Antibody swaps against an HTH domain-containing protein from Flavobacteriales

Target sequence: MRIRTIQKLIDLITQENTGNAKKISVLLGISERMVYKYLQILKQDFNAPVVFCRKKNSYVYTEKGNLNLYWQKK

Starting antibody Fv, numbered sequentially along each chain: VH: QVQLVESGGGLVKPGGSLRLSCAASGFTFSSYYMSWVRQAPGKGLEWVGRINSKANSYTTDYAAPVKGRFTFSRDDSKNTLYLQMSSLKTEDTALYYCTTRLVDPTDDEGLTYYWGQGTLVTVSS VL: DIQMTQSPSSLSASVGDRVTITCRASQSISSYLNWYQQKPGKAPKFLIYAADLLAGGVPSRFRGSGSGTDFTLTISSLQPEDFATYYCQQLYSNPWTFGQGTKVEIK

Co-folded model of the target and the binder:
């Protein structure tokens, strides 16, 4: 599991440009199972307000905010 | 089977203090922000503030009318949210709800908002 | 703070009528808007998030629309159980303010 991959997912959701889980799988080079696992981490572990919007064909946030998974490193 | 149950409301004189509790069950409490919303009798809903989850460092945000007088806290080991009120005013009279946003238990692609039944605080001489 | 202004403040309608409630934000809130229904003596019930996405279990006669500053909640065919007070709430910035409410009364 790479933190940069989940950060890319966060950025795509912010841009409202993910597509469905299958498209995300192709874009990020991970299995669909891993896409759902990352979405679950965002929703359950970080309380991110992520839903799938059929009209936009994208996962979107429903509350304005920022999520940053990177810890400050030296 | 998600439940939020507020308690601790009652009658208090202006300038007094009161501590409200919100007992939570049916979800992993420590993972979710909790909010307080109040409603004066016959009036609309007013956001009081929010306390974030442990993952978000328990940060708090307060509405201006209560800032400096109300303090949110939570005890994740007891699944309990607290609201400590001090310097109470008659305009604080309201039914106080605790609320949260969860993943929808019937659709893990969706979200839902749960509300308790509220606990009544009356501030009167 | 972002002010949320609902109109009308109240309305009366008959069963079967189409009802439209508006909510205006004092600045753009994109689509970060929820709708709630509240019946007397009860806690609010969540209806809509992201301006137009229906919550699970909410009848399809409820429809949300809008973005930016102007939003609507429409009930396409009012039912007896729909008389209630409806609130919008912005989730764009703290404080997450509510509109003042719209009371829907059935004739």
């Amino acid at each position: 599991m790479r933190i940069r991959t989940i950060q890319k997912l966060i950025d795509l959701i912010t841009q409202e440009n993910t597509g469905n889980a299958k498209k995300i799988s192709v874009l990020l080079g991970i299995s669909e199972r891993m896409v759902y696992k990352y979405l679950q981490i965002l929703k359950q572990d970080f309380n991110a307000p992520v839903v799938f919007c059929r009209k936009k064909n994208s996962y979107v946030y429903t509350e304005k905010g920022n999520l940053n998974l990177y810890w400050q490193k030296k | 089977q998600v439940q939020l149950v507020e308690s601790g409301g009652g009658l208090v004189k202006p300038g007094g203090s009161l501590r409200l509790s919100c007992a939570a069950s049916g979800f992993t409490f420590s993972s979710y922000y909790m909010s307080w919303v109040r409603q004066a009798p016959g009036k609309g809903l007013e956001w009081v503030g929010r306390i974030n989850s442990k993952a978000n460092s328990y940060t708090t945000d307060y509405a201006a009318p209560v800032k400096g007088r109300f303090t949110f806290s939570r005890d994740d080991s007891k699944n309990t949210l607290y609201l400590q009120m001090s310097s109470l005013k008659t305009e604080d009279t309201a039914l106080y709800y605790c609320t949260t946003r969860l993943v929808d238990p019937t659709d893990d692609e969706g979200l839902t908002y749960y509300w308790g039944q509220g606990t009544l605080v009356t501030v009167s001489s | 703070d972002i002010q949320m202004t609902q109109s009308p403040s109240s309305l009366s309608a008959s069963v079967g009528d189409r009802v439209t409630i508006t909510c205006r934000a004092s600045q753009s809130i994109s689509s970060y808007l929820n709708w709630y229904q509240q019946k007397p003596g009860k806690a609010p019930k969540f209806l809509i998030y992201a301006a137009d996405l229906l919550a699970g279990g909410v009848p399809s006669r409820f429809r949300g629309s809008g973005s930016g500053t102007d939003f609507t909640l429409t009930i396409s065919s009012l039912q007896p159980e729909d008389f209630a007070t409806y609130y919008c709430q912005q989730l764009y910035s703290n404080p997450w303010t509510f509109g003042q409410g719209t009371k829907v009364e059935i004739k």

All structures and binding changes described here are computational predictions, not experimental observations.

1. Q: Is VH Tyr32Asn + VH Glu109Trp predicted to bind tighter, looser or the same? A: About the same, so the starting design remains the parent, the best design so far. VH Asn32 hydrogen-bonds to target Asn47, where the tyrosine rested. VH Trp109 gives up the glutamate's hydrogen bond and packing with target Tyr59 and lies against target Phe52 and Arg54. These trades may roughly cancel.

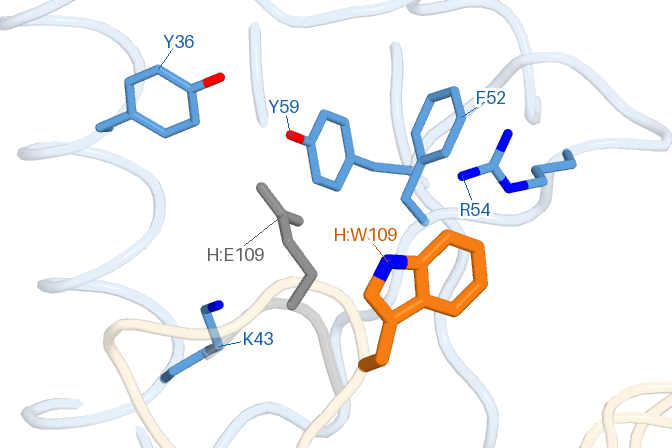
VH Glu109Trp, with the old side chain in gray, the new one in orange, and target residues including Phe52, Arg54 and Tyr59 in blue. Only one of the repeated predictions is pictured each time, with dashes for its possible hydrogen bonds; only those that persist from model to model count as bonds in the text.

2. Q: What is the expected binding outcome of VH Tyr32His + VH Arg101Gln? A: Probably greatly diminished binding, and the parent stays. In the parent, both residues touch target Asn47. VH Arg101 also hydrogen-bonds to that residue's backbone, leans on target Pro49 and forms a salt bridge with target Glu63. The mutant cannot be placed reliably on the target, so its contacts are unknown, and the lost positive charge is only one possible cause.

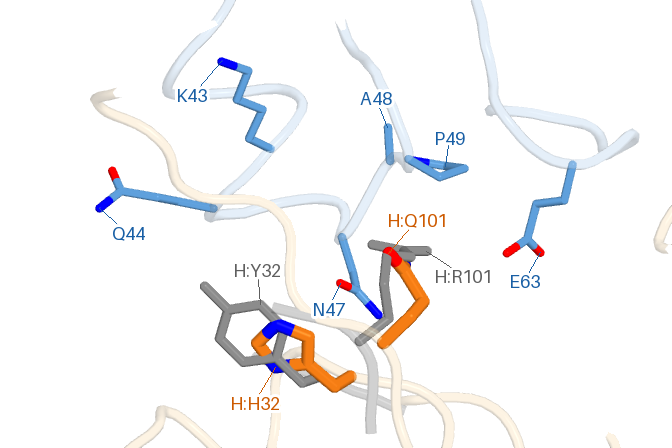
VH Tyr32His + VH Arg101Gln, with target Asn47, Pro49 and Glu63.

3. Q: Say we put VL Leu91Ile + VL Tyr92Thr into the binder. Gain, loss or no real change? A: A predicted loss, and the pair is dropped. VL Ile91 still touches target Glu63 and VL Thr92 still touches target Lys64, but the backbone hydrogen bond from VL 91 to Lys64 disappears, as does the contact of VL Trp96 with Glu63. Two adjacent side chains that branch close to the backbone may distort this loop.

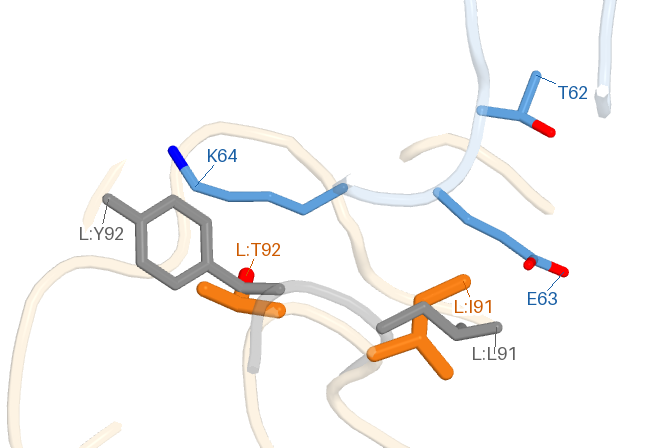
VL Leu91Ile + VL Tyr92Thr, with target Thr62, Glu63 and Lys64.

4. Q: Give a verdict on VL Tyr32Asn + VL Asp52Tyr: tighter, looser or the same? A: Predicted to be about the same, so the parent stands. VL Tyr32 covers target Thr62, Glu63 and Lys64, whereas asparagine reaches only Thr62. VL Tyr52 replaces a salt bridge to target Lys55 with packing against Cys53 and Lys55, and VL Ala50 leaves Thr62. New hydrogen bonds, from the VH Pro105 backbone to target Lys43 and from VL Ser31 to target Lys56, may compensate.

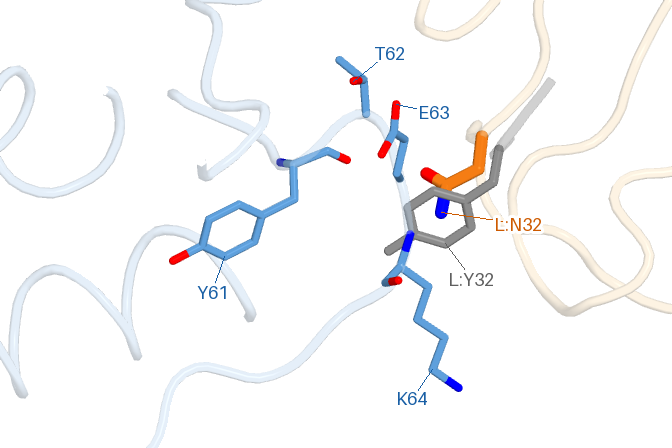
VL Tyr32Asn, with target Tyr61, Thr62, Glu63 and Lys64.

5. Q: What should we expect from VH Tyr32Asn + VH Leu111Lys? A: Probably diminished binding, and neither swap is kept. VH Asn32 again hydrogen-bonds to target Asn47. VH Lys111 retains leucine's contact with target Val51 but loses Pro49, while gaining a hydrogen bond to target Thr62 and a salt bridge with Glu63. Drawing a charge out of water onto this nonpolar patch may cost more than the new bonds repay, though the lysine is not tested alone.

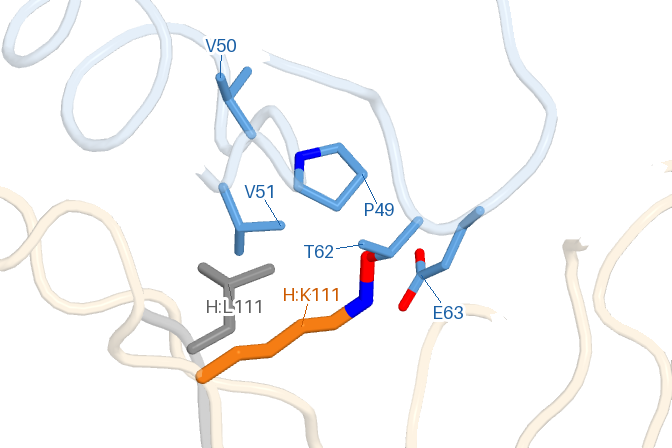
VH Leu111Lys, with target Pro49, Val51, Thr62 and Glu63.

6. Q: Suppose the binder carries VH Ser31Asn. Gain, loss or no real change? A: A predicted gain, and this mutant becomes the parent. VH Ser31 hydrogen-bonds to the backbone of target Gln44, whereas the asparagine only grazes Gln44 and Asn47. These contacts do not explain the improvement.

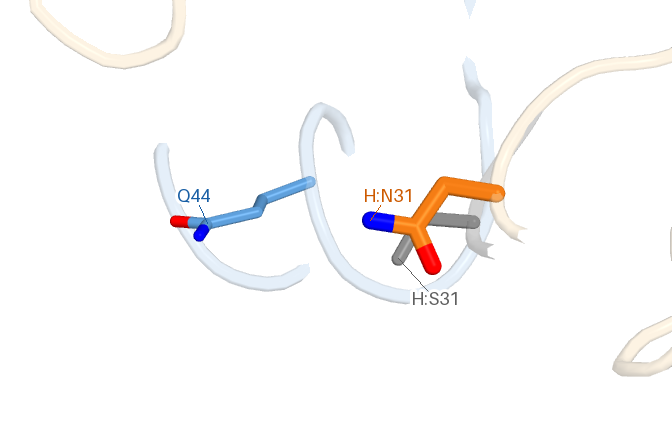
VH Ser31Asn, with target Gln44.

7. Q: Does VL Ala50Gly + VL Tyr92Arg make binding tighter, looser or the same? A: Looser in the prediction, so the parent is unchanged. Without its methyl group, VL 50 hardly reaches target Thr62. VL Arg92 lies against target Lys64 as the tyrosine did, but now pairs two positive charges. Either could hurt. Target Asn47 meanwhile gains contacts with VH Tyr32 and the VH Tyr33 backbone, and loses one hydrogen bond from VH Arg101.

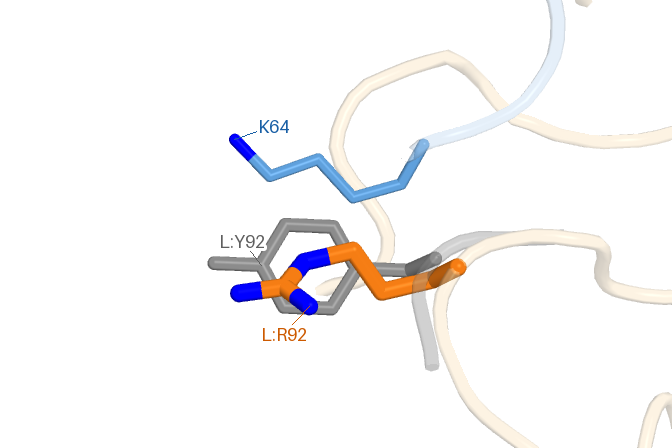
VL Tyr92Arg, with target Lys64.

8. Q: What is the expected outcome of VH Arg101Tyr? A: Probably much weaker binding, and the arginine stays. VH Tyr101 preserves the hydrogen bond to the target Asn47 backbone and the contact with target Pro49. It loses the other Asn47 contacts and merely rests against target Glu63, where arginine makes a salt bridge. Although a few contacts shift elsewhere, this single swap suggests that the charge pairing is important.

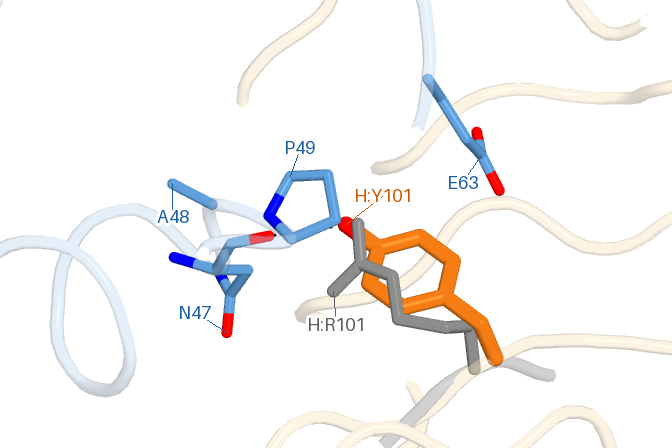
VH Arg101Tyr, with target Asn47, Pro49 and Glu63.

9. Q: Say we introduce VH Asp107Asn + VL Tyr32Ser. Gain, loss or no real change? A: A large predicted loss, and both are discarded. VH 107 loses its backbone hydrogen bond to target Lys43, as does VH Asp104. VL Ser32 hydrogen-bonds to the target Thr62 backbone but cannot span Thr62, Glu63 and Lys64 like the ring. New contacts elsewhere, including VL Ser30 with target Lys56, do not rescue it. Mutant 4 tolerates losing the same ring, so the VH swap may contribute.

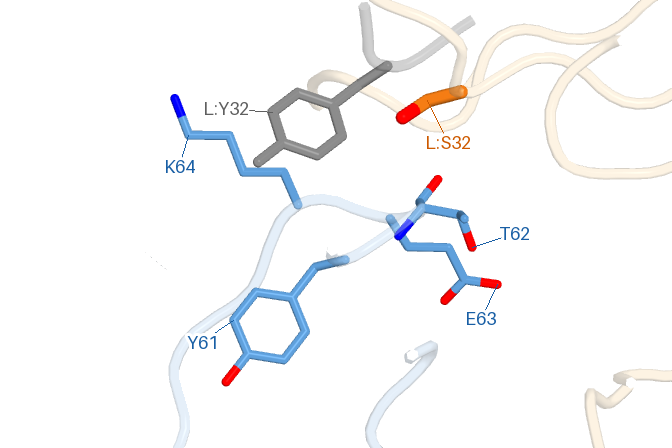
VL Tyr32Ser, with target Tyr61, Thr62, Glu63 and Lys64.

10. Q: What is the verdict on VH Leu111Asn + VH Tyr113Arg: tighter, looser or the same? A: Predicted to be far looser, so the parent stays. VH Asn111 keeps target Val51 and hydrogen-bonds to Thr62, but gives up leucine's contact with Pro49. VH Arg113 turns a hydrogen bond with target Glu63 into a salt bridge. As in mutant 5, new polar bonds seem a poor trade for nonpolar packing, though either swap could be responsible.

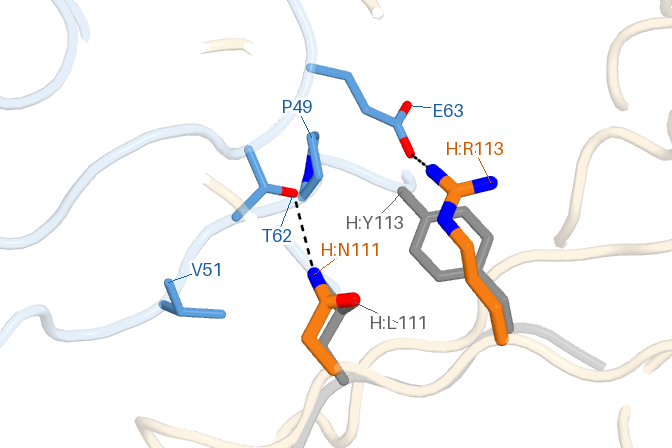
VH Leu111Asn + VH Tyr113Arg, with target Pro49, Val51, Thr62 and Glu63.

11. Q: How is binding expected to respond to VH Tyr32Thr + VL Tyr32Phe? A: It probably improves, and both swaps enter the parent. VH 32 only brushes target Asn47 before and after. VL Phe32 covers target Thr62, Glu63 and Lys64 just as tyrosine does, so the hydroxyl appears dispensable. VH Leu111 now also reaches Thr62, and Asn47 exchanges one hydrogen bond with VH Arg101 for one with the VH Tyr33 backbone. Neither swap can be credited alone.

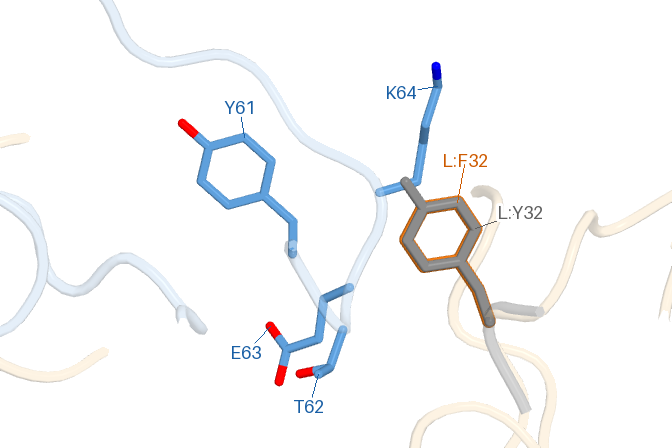
VL Tyr32Phe, with target Tyr61, Thr62, Glu63 and Lys64.

12. Q: Suppose we make VH Glu109Arg. Gain, loss or no real change? A: No real change is predicted, and the parent stands. In this parent VH Glu109 forms a salt bridge with target Arg54, and the swap puts a like charge there instead. Together with the tryptophan in mutant 1, this suggests a tolerant position, perhaps because water screens the charges.

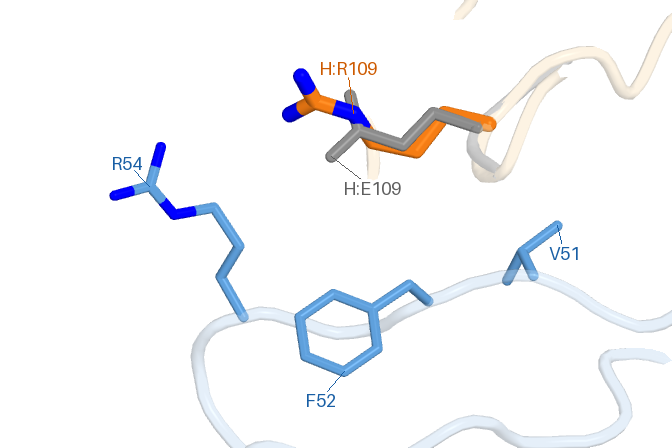
VH Glu109Arg, with target Val51, Phe52 and Arg54.

13. Q: Is VH Asp107Gln + VH Asp108Ile tighter, looser or the same? A: Far looser by prediction, and the pair is dropped. In the parent, VH Asp108 pairs backbone to backbone with target Phe52, nestles against Phe52 and Tyr59, and hydrogen-bonds to Tyr59. Isoleucine holds no lasting contact. VH Gln107 only skims target Lys43, which loses its hydrogen bonds to the VH 107 and VH Asp104 backbones. This stretch of CDR-H3 appears to lose its seating.

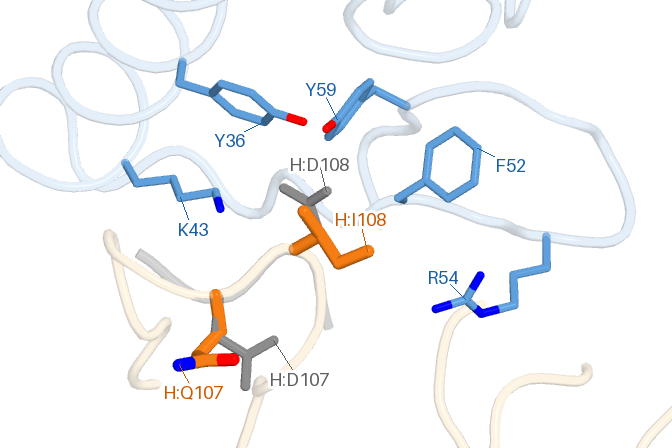
VH Asp107Gln + VH Asp108Ile, with target Lys43, Phe52 and Tyr59.

14. Q: What is the expected binding outcome of VH Asn56Lys + VH Glu109Arg? A: Probably improved binding, and this mutant becomes the parent. VH 56 moves from a faint contact with target Phe46 to one with target Asn66. VH Arg109 again replaces the salt bridge to target Arg54 with a like charge, and VH Asp104 loses its backbone bond to target Lys43. Since VH Glu109Arg alone changes little, the lysine seems to make the difference, at least in this pairing, but the contacts do not show why.

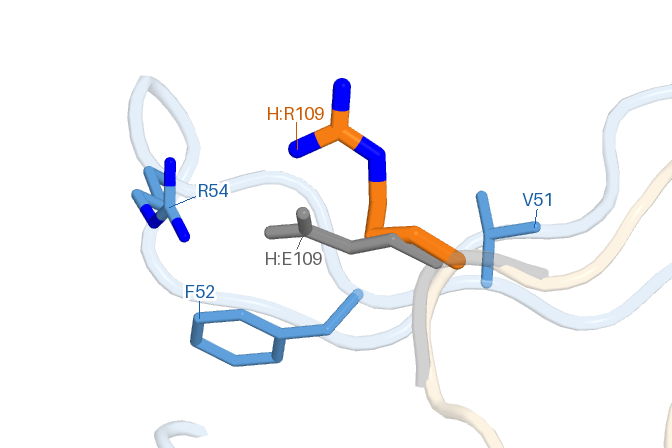
VH Glu109Arg, with target Val51, Phe52 and Arg54.

15. Q: Say we build in VH Asp108Leu. Gain, loss or no real change? A: A large predicted loss, so the aspartate stays. Leucine keeps the backbone pairing with target Phe52 and the packing against Phe52 and Tyr59, but cannot hydrogen-bond to Tyr59. That bond, or the negative charge itself, is probably what matters, even between two aromatic neighbors.

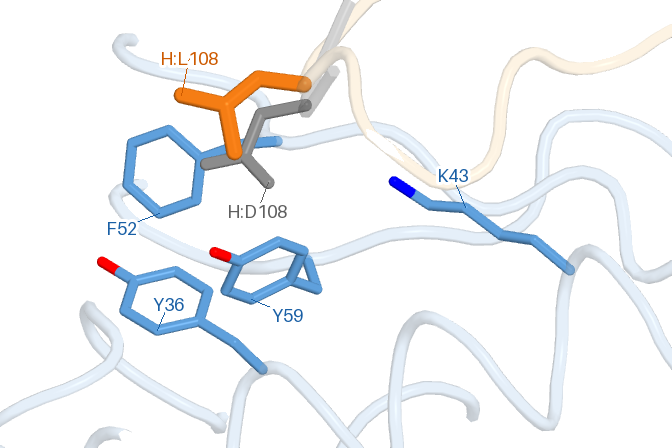
VH Asp108Leu, with target Tyr36, Lys43, Phe52 and Tyr59.

16. Q: Give a verdict on VH Asp108Leu + VL Asn94Ser: tighter, looser or the same? A: Modelled binding is far looser, and the parent remains. VH Leu108 again lacks the hydrogen bond to target Tyr59, while VL 94 has no stable target contact with either side chain. VH Asn31 gains a bond to the target Gln44 backbone, and VL Trp96 leaves target Glu63. Given mutant 15, the leucine probably suffices to explain the loss.

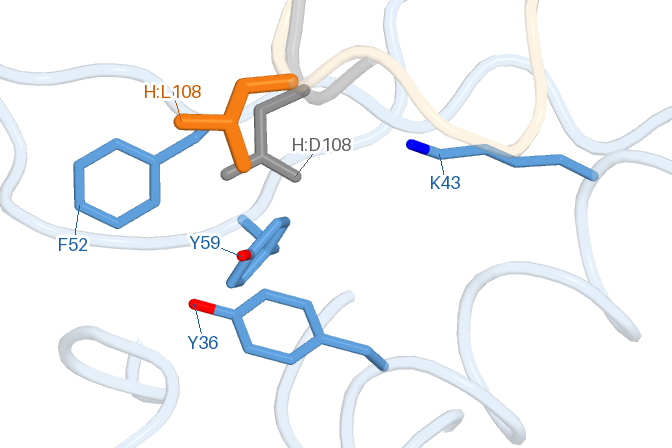
VH Asp108Leu, with target Tyr36, Lys43, Phe52 and Tyr59.

17. Q: What should we expect from VH Asp108Leu + VL Pro95Val? A: Probably greatly diminished binding, and neither swap is kept. Neither proline nor valine at VL 95 engages the target consistently. VH Asn31 again bonds to the target Gln44 backbone, but this apparently cannot replace VH Asp108 and its bond to target Tyr59.

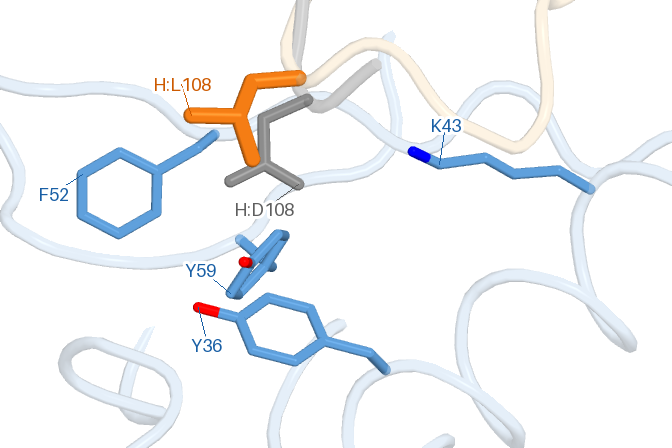
VH Asp108Leu, with target Tyr36, Lys43, Phe52 and Tyr59.

18. Q: Suppose the binder carries VH Tyr113Gln. Gain, loss or no real change? A: A large predicted loss, and the tyrosine stays. VH Tyr113 hydrogen-bonds to target Glu63, whereas glutamine finds no regular partner on the target. The rigid ring likely holds its hydroxyl where the shorter, flexible side chain cannot reach. New contacts of VH Val103 with target Pro49 and VL Phe32 with target Tyr61 do not compensate.

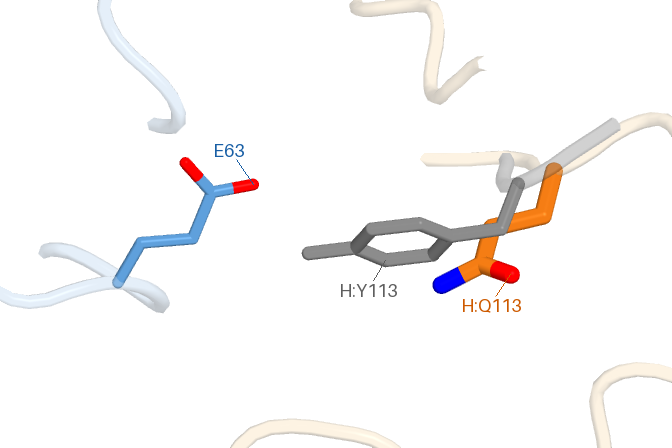
VH Tyr113Gln, with target Glu63.

The best design overall is mutant 14, which carries VH Ser31Asn + VH Tyr32Thr + VH Asn56Lys + VH Glu109Arg + VL Tyr32Phe. It is predicted to bind far better than the starting design, and its interface is modelled with confidence.

Final sequence: VH: QVQLVESGGGLVKPGGSLRLSCAASGFTFSNTYMSWVRQAPGKGLEWVGRINSKAKSYTTDYAAPVKGRFTFSRDDSKNTLYLQMSSLKTEDTALYYCTTRLVDPTDDRGLTYYWGQGTLVTVSS VL: DIQMTQSPSSLSASVGDRVTITCRASQSISSFLNWYQQKPGKAPKFLIYAADLLAGGVPSRFRGSGSGTDFTLTISSLQPEDFATYYCQQLYSNPWTFGQGTKVEIK

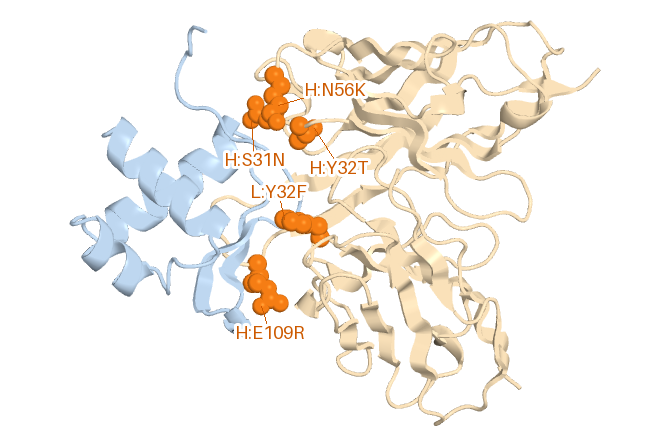
The final complex, with the target in pale blue, the binder in pale orange, and side chains that differ from the start as orange spheres.

The predictions favor a binder that surrounds target Glu63. VH Arg101 supplies a salt bridge while also holding target Asn47 and Pro49, VH Tyr33 and VH Tyr113 supply hydrogen bonds, and VL Phe32, Leu91 and Trp96 pack around it. A second anchor is VH Asp108, set against target Phe52 and hydrogen-bonded to Tyr59. Single swaps give the firmest support to arginine at VH 101, aspartate at VH 108 and tyrosine at VH 113. Paired swaps suggest keeping a nonpolar leucine at VH 111 over target Pro49 and Val51, aspartate at VH 107 beside target Lys43, and VL Leu91 and Tyr92 along target Glu63 and Lys64.

The predicted gains come with swaps at the lightly touching rim, VH 31, 32 and 56, and with a ring-preserving swap at VL 32, while VH 109 tolerates either charge. The predictions argue against making VH 108 hydrophobic, removing the charge at VH 101, or giving up existing packing for extra salt bridges to target Glu63.